# Side-chain edits in a minibinder designed against the toxin YoeB

YoeB is a bacterial toxin that cleaves messenger RNA. The site addressed here spans several strands, the adjoining loops and part of a helix, and combines hydrophobic side chains with acidic and basic ones. The binder was a 67-residue miniprotein with three helices. All structures were modelled, so every effect on binding is a prediction and not a measurement.

Target sequence: MQISFTPEAWEDYLYWQKFDKKMLRRINELIKDAMHEPFSGKGKPEPLKFELQGYWSRRLDQEHRLVYKVLDDSLMIIAARFHYNRLNSKN

Starting binder: DELIIYVRIYLRVARANINNAKKARKLLKRAKKLAKKIPDDKEEVQRALDDAEMIEEAVEAAEEASQ

Computed backbone of the complex, before any changes:
């Protein structure tokens, strides 16, 4: 199974690599788990609904999600960080 | 809060579908509808609405380039 990142998702990944190794390890753990079993496992995998059908979300923490689309032979990572959706807008 | 998280997800998926104007616009409409339900964080809501507008402009540009 192959993995790809949208440009924005790649910037999310690089952000965590630079600023929070614990979060990066969490992201890597969830990606590895999703590549093995896309629909179940760690991070409370949730199928997204309605217009987001075909996309999945796993919890990184209270405010961040790993969002991916499941394709025939690959995962496409859409998001791993939300800049401005923190509860208090601290960053 | 779950609402702002879903608004951000819709925006990210819309941006990932910029070359499918019908799908992108539907996702943008949904994001804006959800953002209206968030009562108390004007900055985050306004930032999300600004992002939605930028994505809408990118969709229009991509649509024109394909003509």
């Amino acid at each position: 199974m192959q993995i790809s990142f949208t440009p924005e998702a790649w910037e999310d990944y690089l952000y965590w690599q630079k600023f929070d190794k614990k979060m990066l390890r969490r992201i890597n753990e969830l990606i590895k788990d999703a590549m093995h079993e896309p629909f179940s496992g760690k991070g409370k995998p949730e199928p997204l609904k309605f217009e987001l059908q075909g996309y999945w979300s796993r919890r990184l923490d209270q405010e961040h999600r790993l969002v991916y689309k499941v394709l025939d032979d690959s995962l496409m990572i859409i998001a791993a960080r939300f800049h401005y959706n923190r509860l208090n807008s601290k960053n | 809060d779950e609402l702002i998280i879903y608004v951000r997800i819709y925006l990210r998926v819309a941006r990932a579908n910029i070359n499918n104007a019908k799908k992108a616009r539907k996702l943008l409409k949904r994001a804006k509808k959800l953002a209206k339900k968030i009562p108390d964080d004007k900055e985050e809501v306004q930032r999300a609405l600004d992002d939605a507008e930028m994505i809408e402009e990118a969709v229009e540009a991509a649509e024109e380039a394909s003509q």

Helix 1 of the binder supplied most of the starting interface. Its Ile9 lay against target Leu48, Leu52, Val67 and Phe82, while its Arg12 and Arg15 formed salt bridges with target Asp12 and Glu8, respectively. Helix 2 rested on target Glu51, and helix 3 reached target Tyr84. Each variant was built from, and compared with, the best design so far, called the working design.

## D51W

D51W, in helix 3, raised predicted affinity and was carried forward. Binder Asp51 had no persistent partner, and the tryptophan only grazed target His83. Elsewhere, binder Arg12 gained contact with target Phe82, while binder Arg30 lost its salt bridge to target Glu51. These mixed changes did not clearly explain the gain.

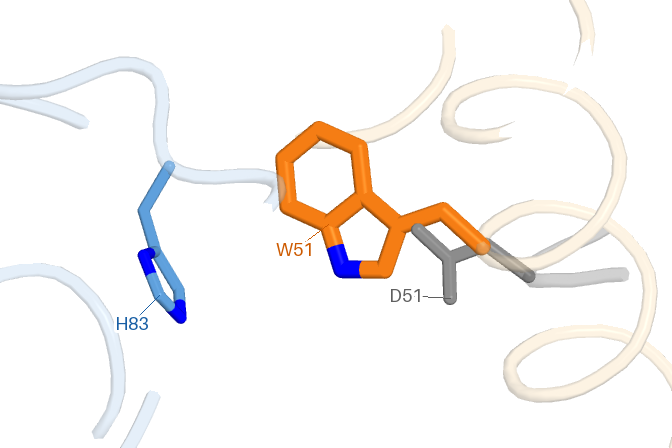
D51W beside target His83, with the old side chain in gray, the new one in orange and the target residue in blue. Only one of the repeated predictions is pictured each time, with dashes for its possible hydrogen bonds; the text counts only contacts that most of the models share.

## R12M

With R12M, the modelled interaction got weaker, and the edit was dropped. Binder Arg12 had paired with target Asp12 and hydrogen-bonded to the target backbone at Glu8, Ile78 and Arg81. Methionine lay against target Val67, Ala79, Ala80 and Arg81 but made none of those bonds, which suggests that nonpolar packing could not replace them.

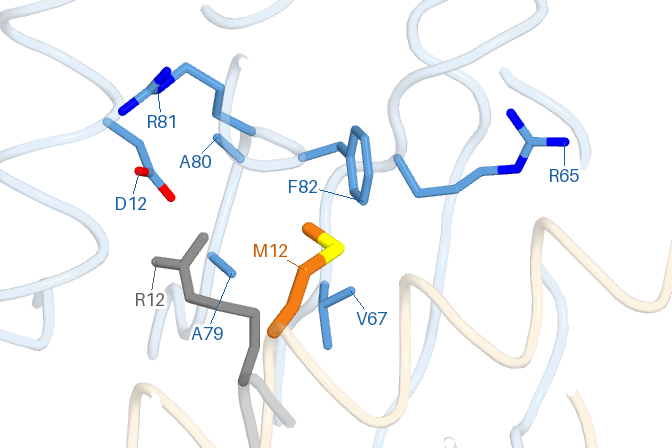
R12M among target Asp12, Val67, Ala79, Ala80, Arg81 and Phe82.

## I9F/A16T/M54W

Predicted affinity fell sharply with I9F/A16T/M54W, leaving the working design as it was. Binder Phe9 lost target Leu52 and reached target Ser57 and Arg65 instead. Binder Thr16 only brushed target Ile78, where alanine had fitted closely, and binder Trp54 settled against target Arg86. The ring at position 9 may have suited the hydrophobic patch poorly, but no edit was isolated.

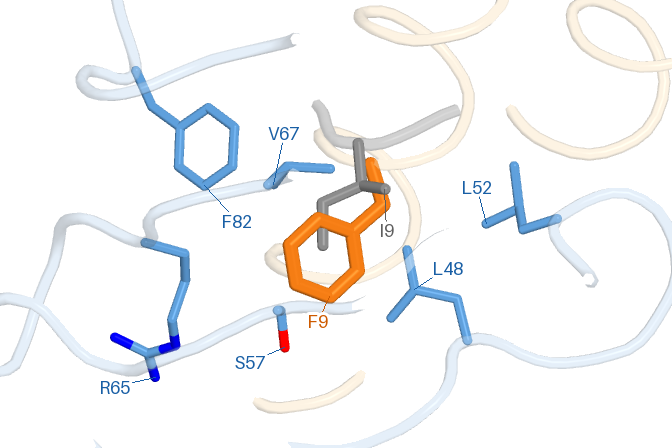
I9F with target Leu48, Leu52, Ser57, Arg65, Val67 and Phe82.

## R8M

R8M left predicted affinity essentially unchanged and was not adopted. In helix 1, methionine kept the arginine's contact with target Phe82 and added target Tyr84. A positive charge appeared dispensable beside these aromatic rings.

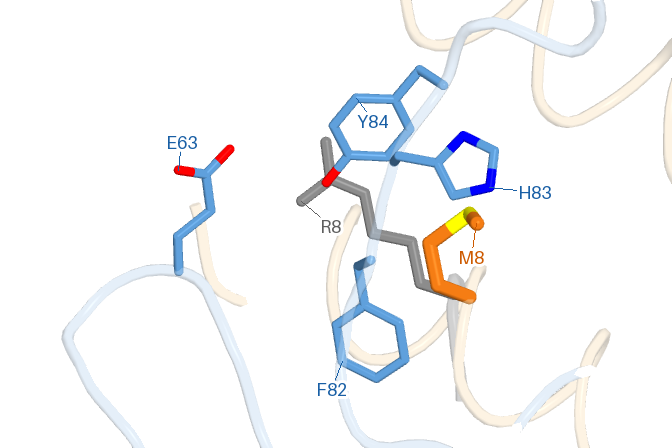
R8M near target Glu63, Phe82, His83 and Tyr84.

## I9V/R47L

The pair I9V/R47L made the modelled interaction much weaker and was discarded. Binder Val9 touched the same target residues as isoleucine, and binder Leu47 kept target Tyr84 while adding target Arg86. Binder Asn17 lost its hydrogen bond to target Tyr55. Valine, one carbon smaller, may have filled the patch less well, although the contacts did not establish which edit was responsible.

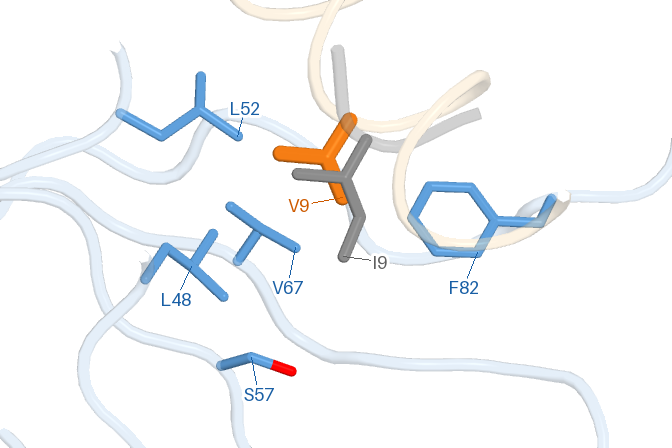
I9V with target Leu48, Leu52, Ser57, Val67 and Phe82.

## E57Q

E57Q made no appreciable difference to predicted affinity, so glutamate stayed. Neither side chain at this helix 3 position engaged the target consistently, which probably explains why removing the charge mattered little.

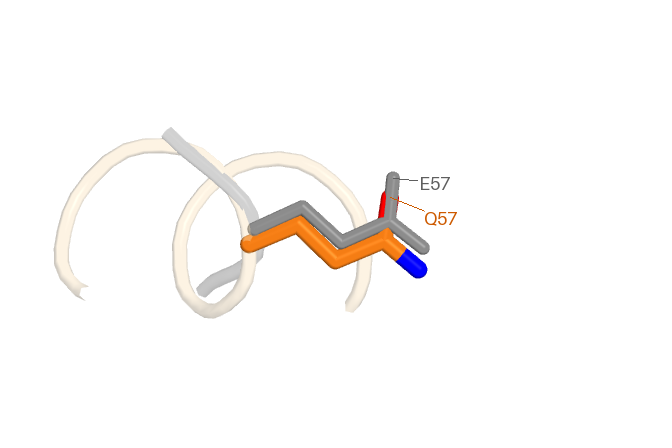
E57Q, with no target residue near enough to be drawn.

## K26T/D50E

The modelled interaction held steady with K26T/D50E, and neither edit was kept. In helix 2, binder Lys26 had leaned on target Glu51, which the shorter threonine scarcely reached. Neither acidic residue at binder position 50 had a lasting partner. The lysine's contact therefore seemed to contribute little.

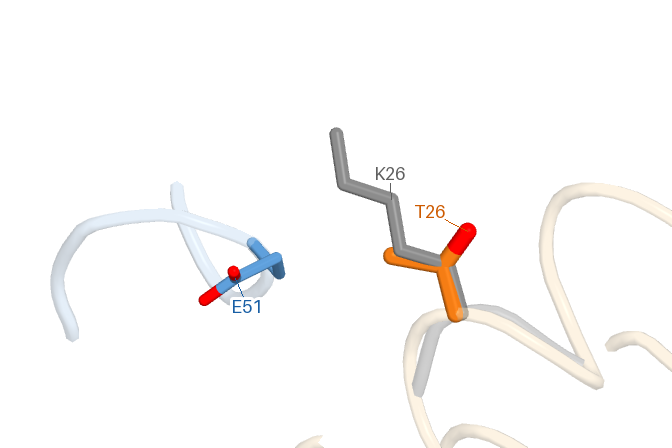
K26T beside target Glu51.

## R8M/E44K/V45A

Predicted affinity rose with R8M/E44K/V45A, which became the working design. Binder Met8 lay across target Phe82, His83 and Tyr84, whereas arginine had met only Phe82. Binder Lys44 reached target Tyr84, which glutamate had not, and position 45 remained out of contact. Binder Trp51 also settled against target His83 and Leu87. Since R8M alone had been neutral, the gain probably required one or both helix 3 edits, possibly acting together with the methionine.

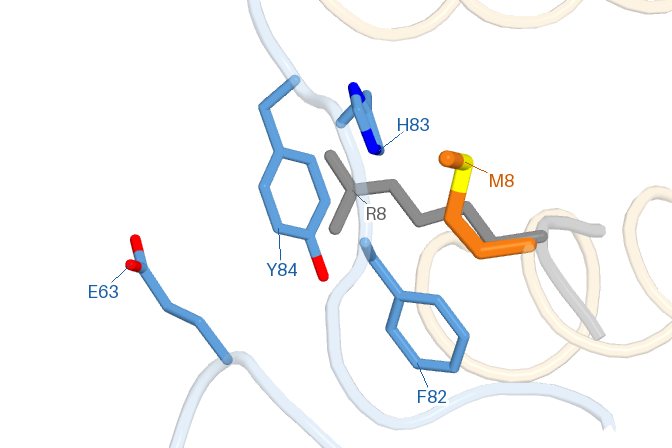
R8M with target Glu63, Phe82, His83 and Tyr84.

## I9Y

I9Y caused a large fall in predicted affinity and was rejected. Tyrosine kept target Leu48 and Val67 but exchanged target Leu52 and Phe82 for Arg65. Nearby, binder Ile5 lost target Glu63 and Arg65, and binder Tyr6 lost its hydrogen bond to target Glu46. A bulky ring with a polar tip apparently fitted this patch badly and disturbed its neighbours.

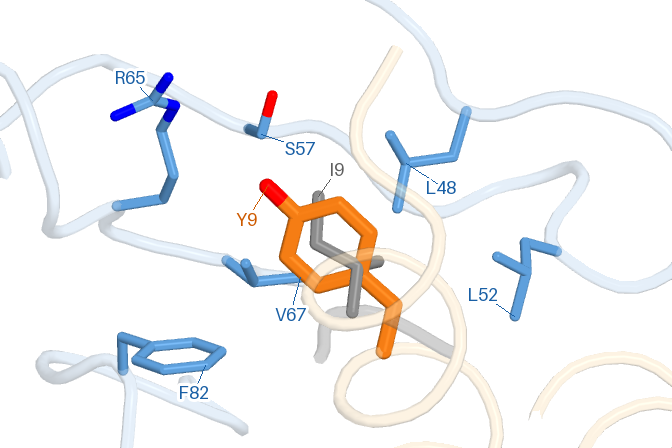
I9Y among target Leu48, Leu52, Arg65, Val67 and Phe82.

## R47P

After R47P, the modelled interaction was about as strong as before, and arginine was retained. Binder Arg47 had contacted target Asn85 and Arg86, whereas proline only skimmed target Tyr84 and Arg86. Relief of the repulsion between the two arginines may have offset the lost packing.

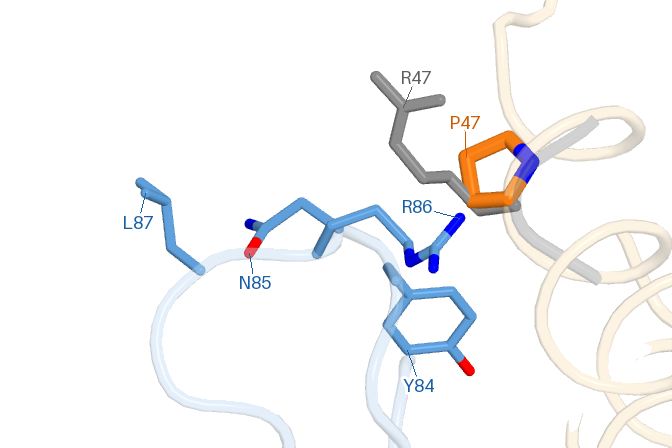
R47P near target Tyr84, Asn85, Arg86 and Leu87.

## Y6Q/A21P/K23V

Y6Q/A21P/K23V had little effect on predicted affinity and was not carried forward. Binder Gln6 lacked the tyrosine's hydrogen bond to target Glu46, while binder Val23 removed a positive charge from beside target Lys69. Position 21 had no stable contact in either form. The changes may have cancelled, or each may have been minor.

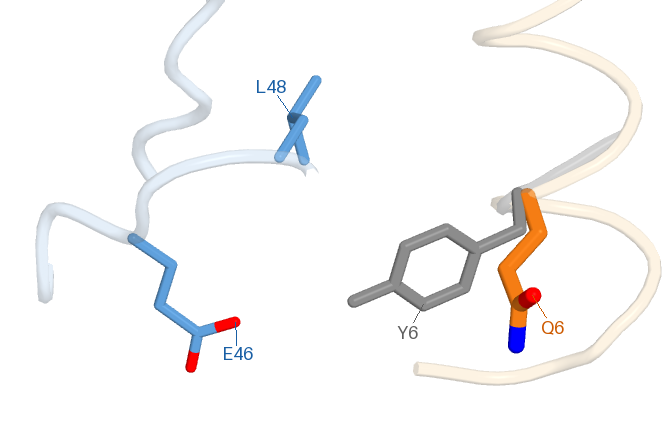
Y6Q beside target Glu46 and Leu48.

## R12M

Made on the updated working design, R12M left the modelled interaction far weaker and was again dropped. Methionine preserved contact with target Ala79 and Phe82 but lost the salt bridge to target Asp12 and the bonds to the target backbone at Ile78 and Arg81. Binder Arg15 also lost its salt bridge to target Glu8. This reinforced the inference that position 12 depended on polar bonds.

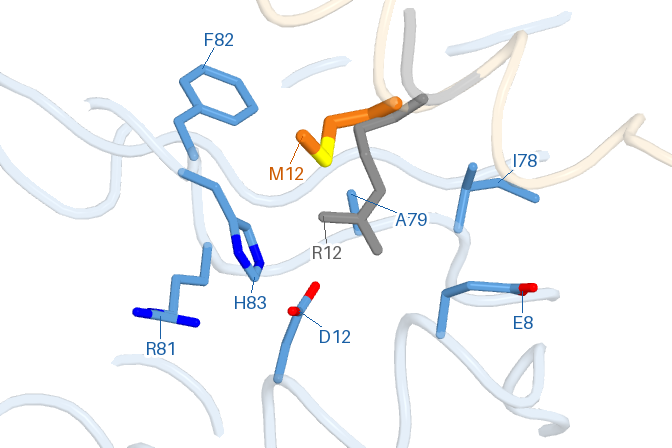
R12M with target Glu8, Asp12, Ile78, Ala79, Arg81 and Phe82.

## I9L/L27G

I9L/L27G lowered predicted affinity steeply and was set aside. Binder Leu9 held target Leu48 and Phe82 but lost Leu52 and Val67. Binder Gly27 gave up most of the leucine's contact with target Glu51, and binder Tyr10 lost its hydrogen bond to that residue. Altered branching at position 9 could have contributed, as could a helix-loosening glycine.

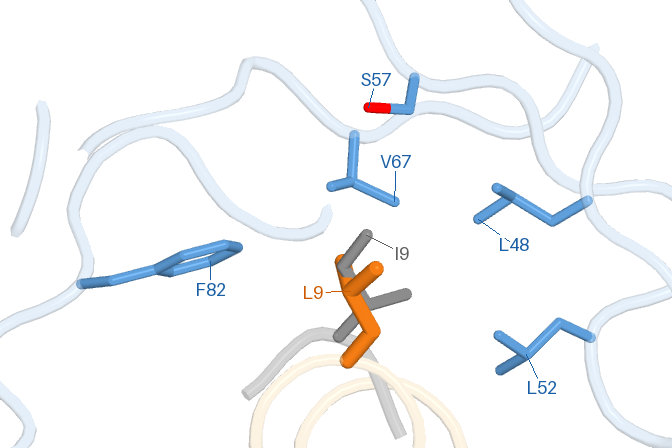
I9L among target Leu48, Leu52, Ser57, Val67 and Phe82.

## R12F/K26Y/K44F

The modelled interaction became much weaker with R12F/K26Y/K44F, so the working design stood. Binder Phe12 touched target Ala79 and Phe82 but made none of the arginine's polar bonds. Binder Tyr26 added a hydrogen bond to target Glu51, and binder Phe44 maintained contact with target Tyr84. Given the R12M results, position 12 was the likeliest cause.

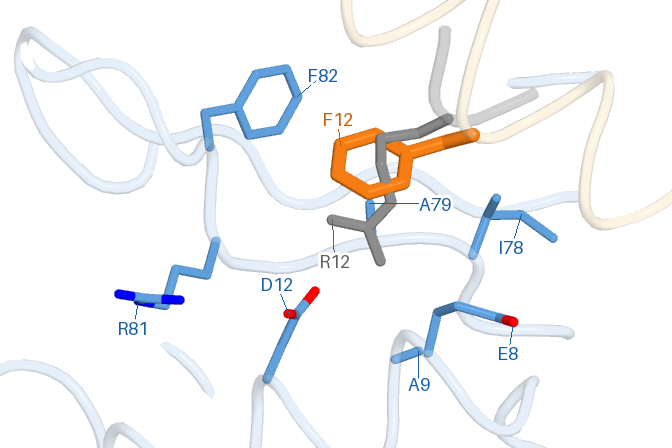
R12F near target Glu8, Asp12, Ile78, Ala79, Arg81 and Phe82.

## I5Q/R12K/R15Y

Predicted affinity fell with I5Q/R12K/R15Y, which was not kept. Binder Lys12 preserved the salt bridge to target Asp12 and the backbone bond to target Arg81, but not that to target Ile78. Binder Tyr15 still touched target Glu8 without the salt bridge. Binder Gln5 traded packing against target Glu63 and Arg65 for hydrogen bonds to target Arg65 and the Gln62 backbone. Lysine may have been only a partial substitute for arginine, though the other edits could also account for the loss.

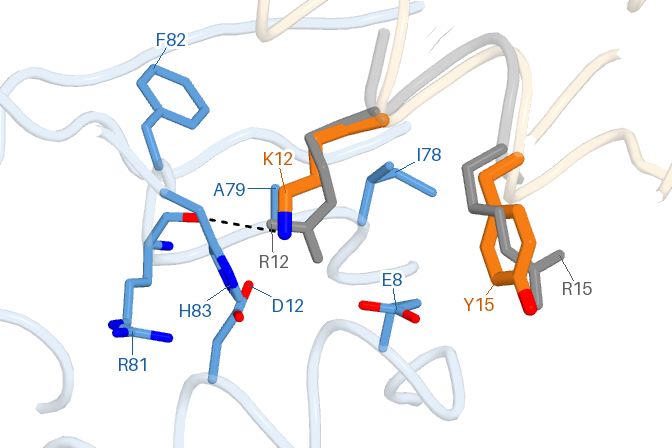
R12K and R15Y with target Glu8, Asp12, Ile78, Ala79, Arg81 and Phe82.

## I5T/I9L

I5T/I9L greatly weakened the modelled interaction and was discarded. Binder Thr5 lost target Glu63 and Arg65, while binder Leu9 this time kept target Leu52 and Val67 and lost Leu48 and Phe82. The binder also shifted on the target, and its Met8 parted from target Phe82 and His83. In neither variant did leucine span the patch, suggesting that shape mattered as well as hydrophobicity.

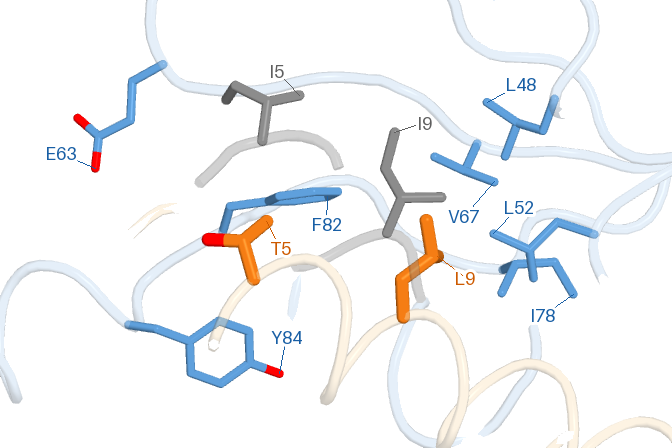
I9L and I5T with target Leu48, Leu52, Glu63, Val67 and Phe82.

## D1N/I38V

With D1N/I38V, the modelled interaction got stronger, and both edits entered the working design. Neither loop position made a lasting target contact before or after. Binder Arg47 gained a hydrogen bond to the backbone of target Tyr84, while some packing was lost elsewhere. The contacts offered no clear explanation, and the effect may have been indirect.

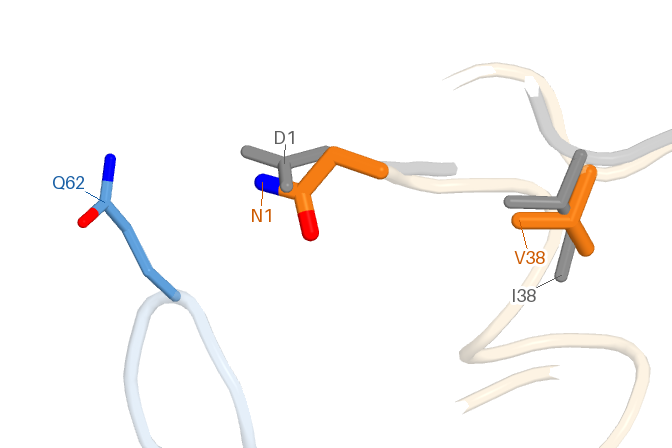
D1N and I38V, shown with target Gln62.

## I5T/R47E

I5T/R47E brought a large drop in predicted affinity and was not adopted. Binder Thr5 kept target Arg65 and exchanged target Glu63 for Phe82. Binder Glu47 still touched target Tyr84 but lost the bond to its backbone and the contact with target Arg86, despite now carrying the complementary charge. Binder Trp51 and Met54 both parted from target Leu87. Helix 3 may have loosened, but I5T could equally have been responsible.

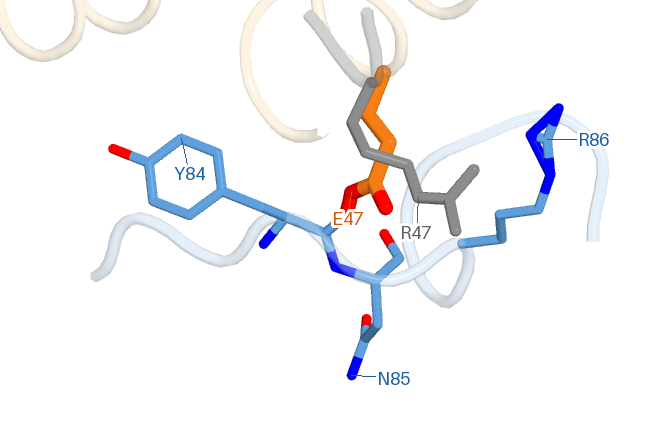
R47E beside target Tyr84, Asn85 and Arg86.

## The final design

The best design combined D51W, R8M/E44K/V45A and D1N/I38V. Its predicted affinity was far higher than that of the starting binder, and its interface was modelled with confidence.

Final binder: NELIIYVMIYLRVARANINNAKKARKLLKRAKKLAKKVPDDKEKAQRALDWAEMIEEAVEAAEEASQ

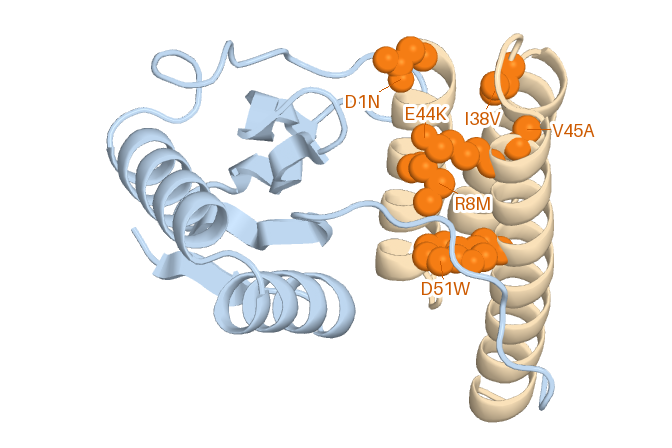
The final complex, with the target in pale blue, the binder in pale orange and side chains that differ from the start as orange spheres.

## What YoeB wants from a binder

The predictions favour two anchors on binder helix 1. Position 9 is best served by isoleucine, seated against target Leu52, Val67 and Phe82. Every variant with an aromatic, smaller or differently branched residue there fared far worse, although only tyrosine was tested alone. Position 12 calls for arginine, which can pair with target Asp12 while bonding to the target backbone at Ile78 and Arg81. Hydrophobic replacements are best avoided there, and even the lysine-containing variant lost predicted affinity.

Around these anchors, the models favour long or aromatic side chains along the target loop from Phe82 to Leu87. Binder Trp51 helped on its own, while binder Met8 and Lys44 arrived in a beneficial combination. Keeping binder Ile5 and Arg15, and avoiding glycine at 27 and glutamate at 47, is prudent but rests only on combined edits. Binder positions 6, 21, 23, 26, 50 and 57 each accepted a substitution with little predicted change, and appear to offer more freedom.